Researcher: The target is a DUF4286 family protein from Gammaproteobacteria: MQTYTFIVLTNPSEGSEEEYNRWYEEQHIPDLLKVPGVIGAQRFRMAHDPMQANPLWRYLVIYELQTEDPKEVMDEVLRRVGGETMPMSEALDPHLFAVVYEPVSVGGGAP

The starting nanobody, numbered sequentially like the target, is: QVQLQESGGGLVQAGGSLRLSCAASGNTRSLFLMGWYRQAPGKEREFVAAILGETWTAYADSVKGRFTISRDNAKNTVYLQMNSLKPEDTAVYYCASILRGYWGQGTQVTVSS

Co-folded model of the target and the binder:
């Protein structure tokens, strides 16, 4: 078992921030945590954007993955999205950024 | 609103290939996560493949290695390349905008043995 970090950047749909946050906290995070290999989640809101006047991403979620195969965890998420086990909300703007990182150790990691 | 129109279905012998197309019109933001589903007679609709953005793809186990989902954003079109077709792939194939729940009318694929 190895640990990975899954980063997701999203925005609420225009005018829907309250509903977006409620859906994310009460529905989406719990559903993500049911996917085998997803073992933790923390949501963040942008507090300060020193380099952009109109930031693209107002919210971040960091998920912790523990798995032998992070691609299979991600594929399972994609298979569930929009189904009964992972209902989506129109309060979520459809454009998002998602990426999985592995830890890098001093002197031990490969680039 | 998004409208989805599938094409490319038909009758094909086992082992053959077909390429399905899904042309989309309307609000292109709703096209970020697109998928293909299928429904055989007397069975529930099942997931076949999905693509998020340009490169994040996932497949049902039954089609991995034989089917490939892709997209052409200039044409607002999503494709399903189906190779090594089996009689078990016989179904109506549906294109979907997954995050918004829009569906096409479906295209029939029939694979003869």
């Amino acid at each position: 078992m190895q640990t990975y970090t899954f980063i997701v950047l999203t925005n609420p749909s225009e005018g829907s921030e309250e509903e977006y946050n409620r859906w994310y906290e009460e529905q989406h995070i719990p559903d993500l945590l049911k996917v085998p290999g997803v073992i933790g989640a923390q949501r963040f809101r942008m507090a300060h954007d020193p380099m952009q006047a109109n930031p693209l991403w107002r919210y971040l979620v960091i998920y912790e993955l523990q798995t032998e195969d992070p691609k299979e965890v991600m594929d399972e998420v994609l298979r569930r999205v929009g189904g009964e086990t992972m209902p989506m909300s129109e309060a979520l703007d459809p454009h998002l950024f998602a990426v999985v990182y592995e830890p890098v150790s001093v002197g031990g990691g490969a680039p | 609103q998004v409208q989805l129109q599938e094409s490319g279905g038909g009758l094909v012998q086992a082992g053959g290939s077909l390429r399905l197309s899904c042309a989309a019109s309307g609000n292109t933001r709703s096209l970020f996560l697109m998928g293909w589903y299928r429904q055989a007679p007397g069975k529930e609709r099942e997931f076949v493949a999905a693509i998020l953005g340009e490169t994040w793809t996932a497949y049902a186990d039954s089609v991995k290695g034989r089917f490939t989902i892709s997209r052409d954003n200039a044409k607002n079109t999503v494709y399903l390349q189906m190779n090594s077709l089996k009689p078990e792939d016989t179904a109506v194939y549906y294109c979907a905008s997954i995050l918004r729940g829009y569906w096409g009318q479906g295209t029939q694929v029939t694979v003869s043995s």

Modeller: All structures and outcomes here are computed, with no measurements behind them.

Researcher: What is the expected affinity change for S30D with L99A in the binder?

Modeller: An increase, so this design becomes the reference. In CDR1, position 30 only grazes target P94 as either serine or aspartate. In CDR3, leucine lay against target M88 and P94, while alanine keeps just P94. Binder L33 also loses target L78, and binder K64 its salt bridge to target E72. Lost contacts don't explain a gain, though a smaller residue at 99 might let the loop settle better.

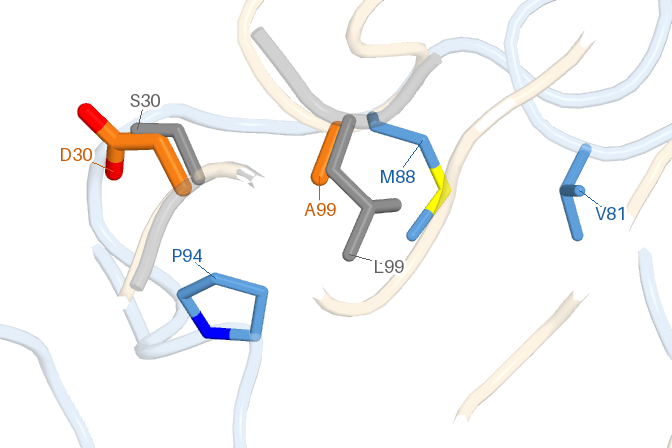
L99A and S30D beside target V81, M88 and P94, with old side chains gray, new ones orange and the target blue. Dashes in these pictures mark polar contacts in a single prediction; only those that persist from model to model count as bonds in the text.

Researcher: Does A58Q with Y59F lose or gain affinity?

Modeller: It is predicted to lose a great deal, and its placement becomes uncertain. In the reference, CDR2's A58 sits against target D75 and L78, and binder Y59 skims target R79. Glutamine may be too long for that spot on the helix, but I can't separate its effect from losing the tyrosine hydroxyl.

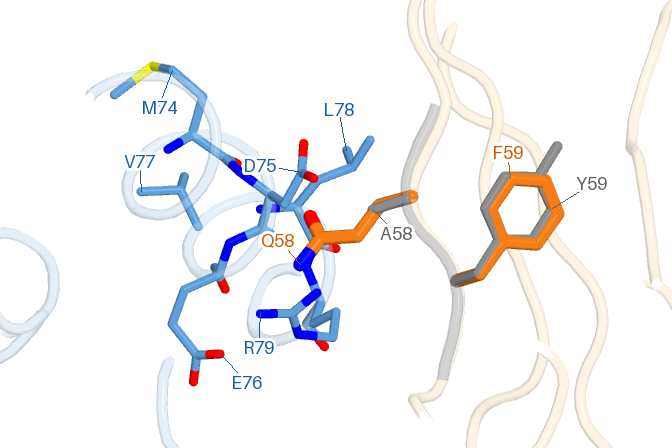
A58Q and Y59F overlaid on the reference pose, near target D75, L78 and R79.

Researcher: Rank D30S with L31R against the reference.

Modeller: The reference is predicted to bind far more strongly, and the variant finds no reliable position. Binder D30 only brushed target P94, and binder L31 had no consistent contact, so the contacts offer little explanation. The edits remove a negative charge and add a positive one, which might disturb CDR1.

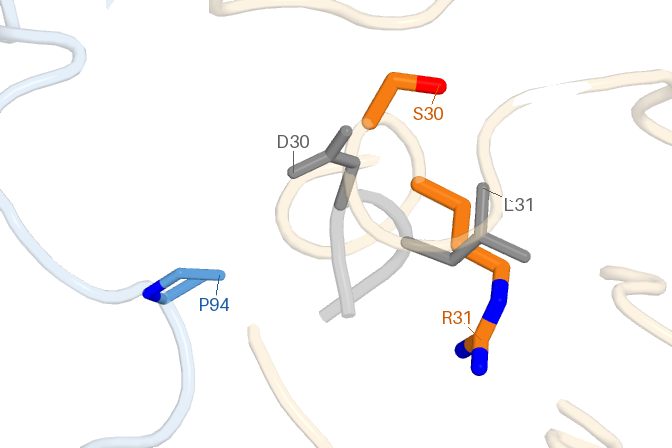
D30S and L31R near target P94.

Researcher: What change is expected from R29P with A50V?

Modeller: A large decrease, with no dependable binding geometry. CDR1's R29 formed a salt bridge with target D93 and rested against target H95. Proline cannot pair with that charge, and it constrains the backbone. In CDR2, valine adds branching where A50 already met target L78. Either edit could be responsible.

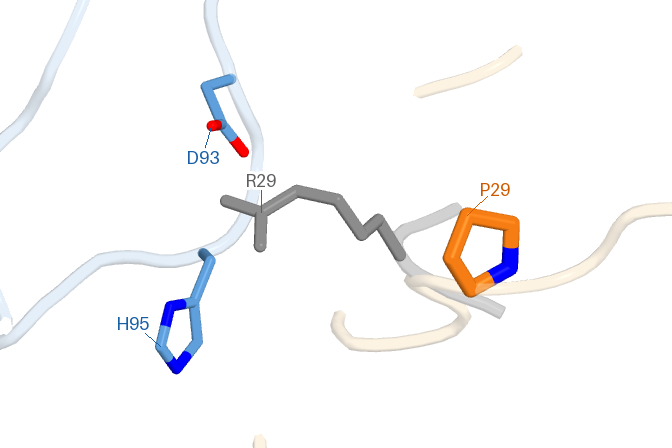
R29P overlaid on the reference pose, near target D93 and H95.

Researcher: Does L33M alone lose or gain?

Modeller: It gains predicted affinity and becomes the reference. This CDR1 leucine touched target V81, whereas methionine reaches target M88, P94 and L96. Its flexible, unbranched chain probably fits more of this hydrophobic patch.

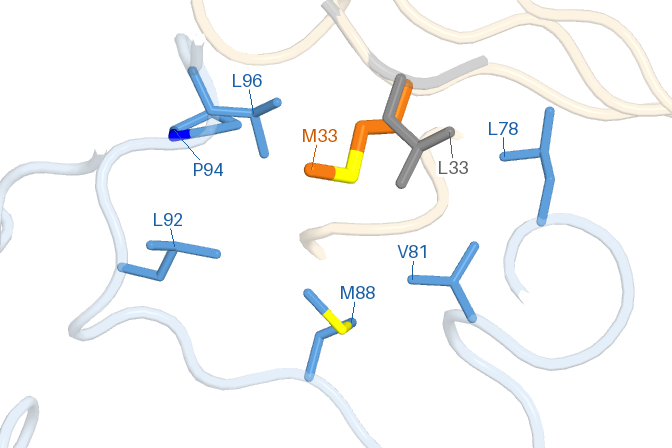
L33M among target V81, M88, P94 and L96.

Researcher: Which binds more strongly, A99T or the reference?

Modeller: The reference, by prediction, so alanine stays. It lightly touched target M88, S89 and P94. Threonine presses against M88, and binder R100 gains a hydrogen bond to the backbone of target E90. Those additions don't explain the decline, but a larger, branched residue may shift CDR3 unfavorably.

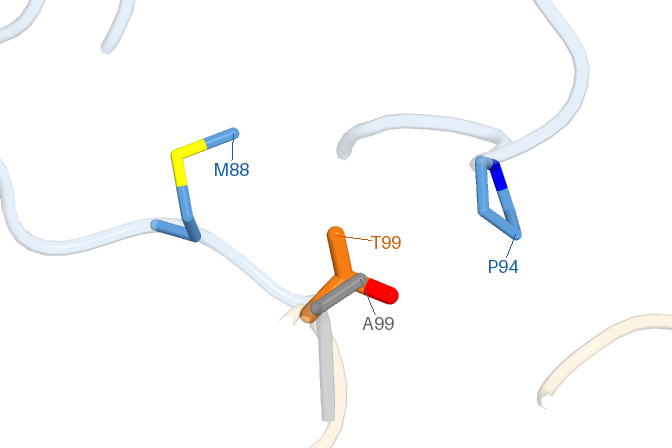
A99T beside target M88 and P94.

Researcher: What do you expect from T28A, R29K and A58Q together?

Modeller: A large drop in predicted affinity, with the binder's position unresolved. Binder T28 had no regular contact. Lysine keeps the charge of binder R29, but may not reproduce its hold on target D93 and H95. Glutamine again replaces the binder's small residue against target D75 and L78. Both designs containing A58Q fare badly, though neither isolates it.

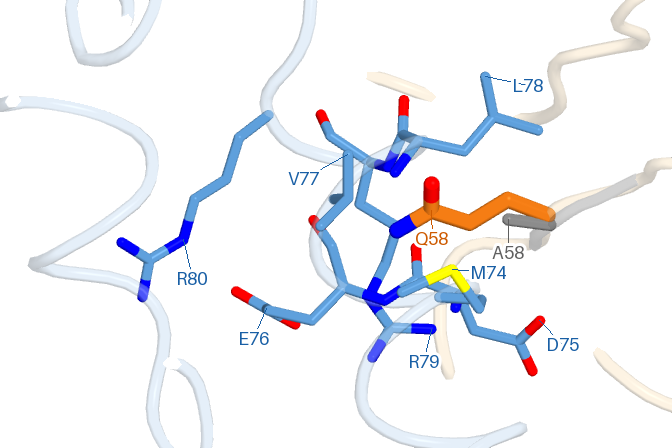
A58Q overlaid on the reference pose, along target M74 to R80.

Researcher: Is affinity lost or gained with T28I, M33I and I98L?

Modeller: Gained, in the prediction, and all three carry forward. Binder position 28 stays off the target. Isoleucine at 33 trades target M88, P94 and L96 for V81. In CDR3, I98 lay against target V81, while leucine only skirts V81, G82 and M88. Binder A99 now settles against target P94, and binder R100 adds a hydrogen bond to the backbone of target S89, although binder W56 loses target V77. Better seating of CDR3 is plausible, but no single edit can take the credit.

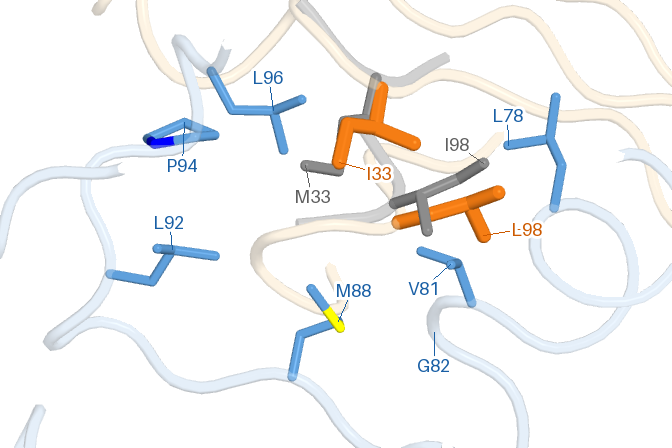
M33I and I98L near target V81, G82, M88, P94 and L96.

Researcher: How does R100N rank against the reference?

Modeller: Far weaker in predicted binding. The CDR3 arginine hydrogen-bonded to the backbone of target S89 and L92 while lying along E90 and P94. Asparagine retains only the E90 contact. Arginine's length and multiple hydrogen-bond donors probably let it span backbone carbonyls that a short amide cannot reach.

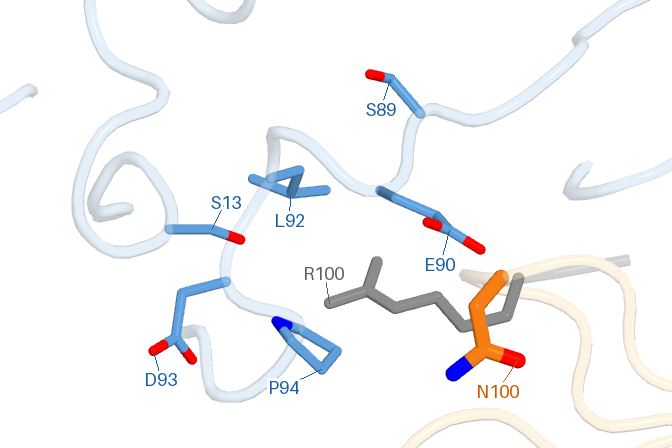
R100N beside target S89, E90, L92 and P94.

Researcher: What is the expected change for F32Y, R100M and Y102W?

Modeller: A large decrease. CDR1's F32 covered target P94, H95 and L96, but tyrosine keeps only P94. Methionine at 100 touches only target E90, and its side chain cannot donate hydrogen bonds. Binder position 102 stays clear of the target either way. Binder W56 regains target V77, while binder A99 loses P94. The missing arginine could account for much of this, though the other edits may contribute.

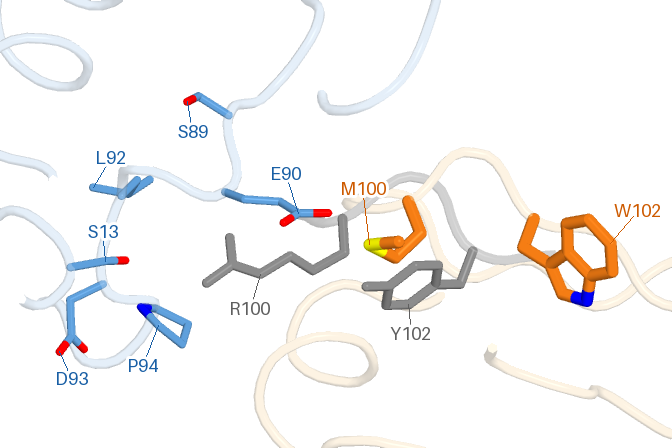
R100M and Y102W, with target S89, E90, L92 and P94.

Researcher: Does A99L, restoring the original leucine, lose or gain?

Modeller: It loses heavily in the prediction. Leucine adds target M88 to the P94 contact, but binder F32 loses target H95, and binder W56 loses its hydrogen bond to the backbone of target M74. The bulk seems to displace the binder elsewhere. That fits the threonine result and suggests L99A helped in the first design.

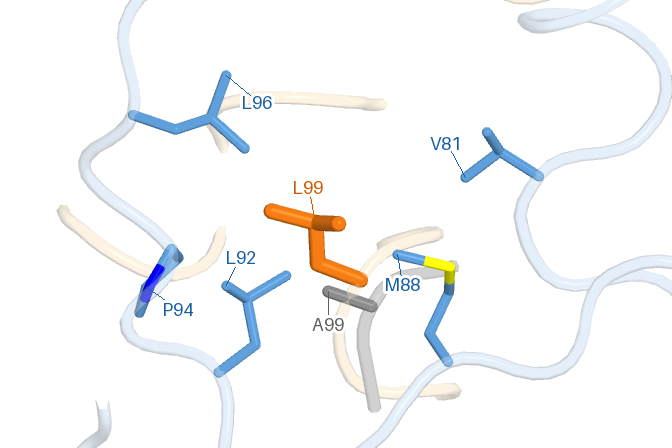
A99L near target M88, L92 and P94.

Researcher: Rank D30S with R100Y against the reference.

Modeller: The reference is predicted to be much stronger. Serine at 30 grazes target P94 just as aspartate did. Tyrosine at 100 keeps target E90 but neither backbone hydrogen bond. Binder F32 also loses target H95, binder A99 loses target P94, and binder Y59 loses its backbone hydrogen bond to target R79. An aromatic ring seems no substitute for arginine's donors, although D30S may share the blame.

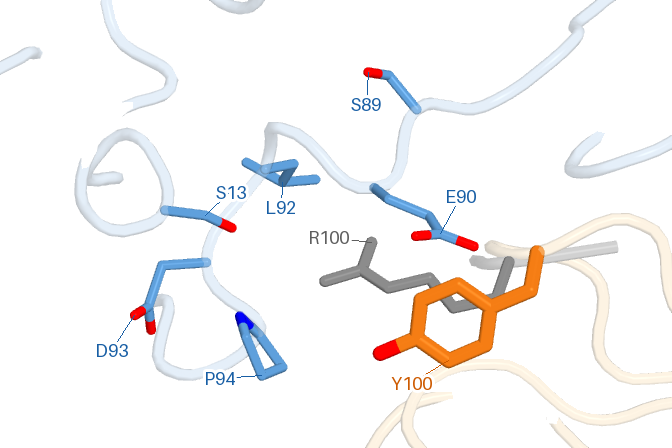
R100Y beside target S89, E90, L92 and P94.

Researcher: What affinity change is expected for I33T with L98N?

Modeller: A steep fall, and no trustworthy placement. Binder I33 rested on target V81, with binder L98 at the edge of V81, G82 and M88. Both edits put polar groups by a largely hydrophobic surface, where they would probably shed water without finding good partners.

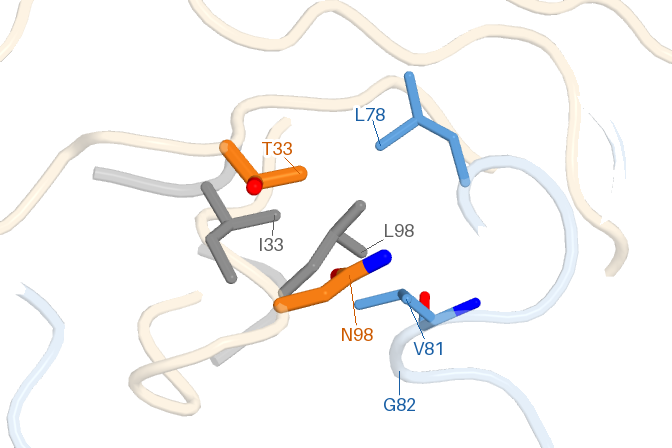
I33T and L98N near target L78, V81 and G82.

Researcher: Does L52G with Y59V lose or gain?

Modeller: It is predicted to lose a lot, without settling into a clear pose. CDR2's L52 bridged target L78 and L96, and glycine removes that side chain entirely. Valine could in principle keep binder Y59's backbone hydrogen bond to target R79, but losing the ring may alter the local structure.

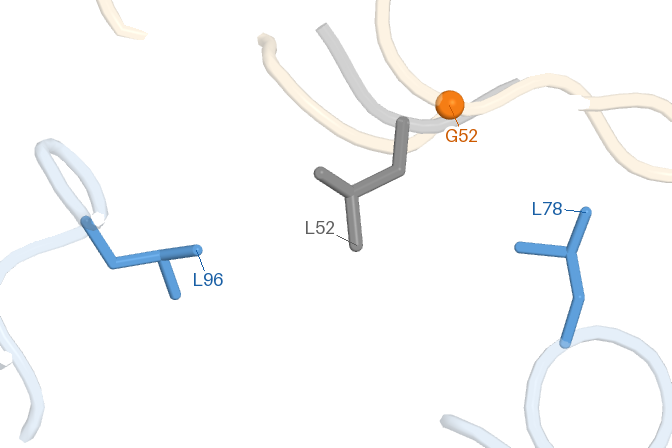
L52G near target L78 and L96.

Researcher: Which is stronger, the reference or I33V, L52S and Y59Q together?

Modeller: The reference, by a wide predicted margin, and the variant's placement is doubtful. Valine shortens the binder side chain that met target V81, serine puts a small polar group by target L78 and L96, and glutamine replaces the ring near target R79. Reduced hydrophobic contact is a likely cause, though I can't apportion it.

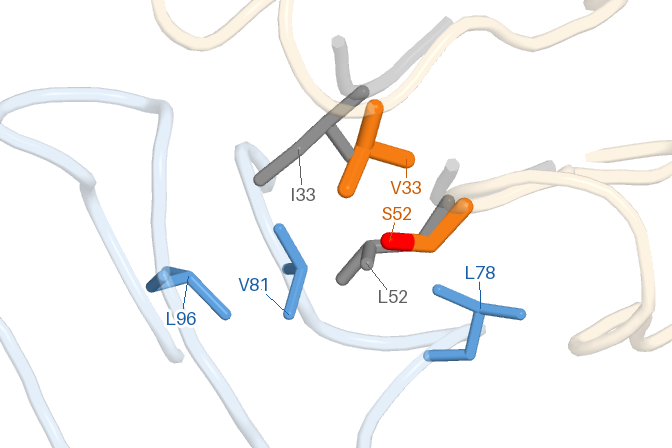
I33V and L52S near target L78, V81 and L96.

Researcher: What is expected from F32Y with L52Q?

Modeller: A large decrease in affinity, again with no convincing pose. Tyrosine adds a hydroxyl to the binder ring that covered target P94, H95 and L96. Glutamine brings an amide between target L78 and L96. Both may be too polar for this patch, though neither edit appears alone.

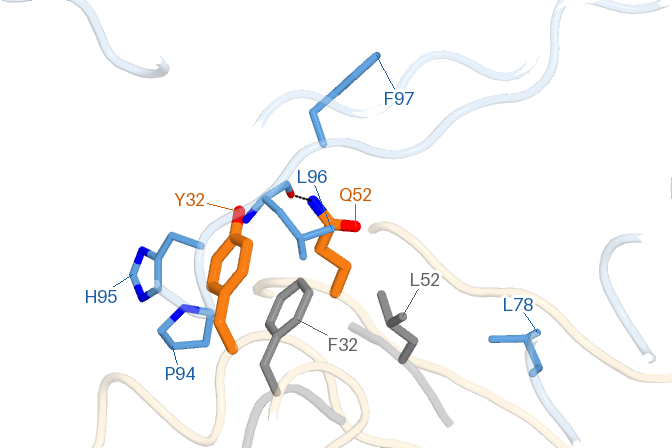
F32Y and L52Q near target L78, P94, H95 and L96.

Researcher: Which design is best overall?

Modeller: The one carrying T28I, S30D, L33I, I98L and L99A. It is predicted to bind far better than the start, with a confidently modelled interface. Its sequence is: QVQLQESGGGLVQAGGSLRLSCAASGNIRDLFIMGWYRQAPGKEREFVAAILGETWTAYADSVKGRFTISRDNAKNTVYLQMNSLKPEDTAVYYCASLARGYWGQGTQVTVSS

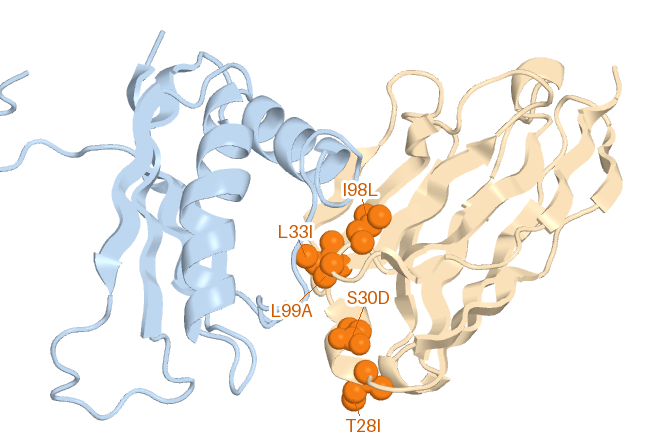
The final complex, with the target pale blue, the binder pale orange and side chains that differ from the start as orange spheres.

Researcher: What does this target want from a binder?

Modeller: The predictions favor hydrophobic cover over target L78, V81, P94 and L96, flanked by polar contacts. The binder supplies that cover through F32, L52, W56 and isoleucine or methionine at 33, with small A50 and A58 against the helix. Binder R29 pairs with target D93, binder W56 hydrogen-bonds to the backbone of target M74, and binder F47 and Y59 meet target R79.

The clearest preferences are in CDR3: a small alanine at 99, and arginine at 100 to reach the backbone of target S89 and L92. Avoid enlarging 99 or replacing that arginine. More tentatively, since these edits come only in combinations, keep R29 and avoid bulk at 50 and 58 or polar side chains at 32, 33, 52 and 98.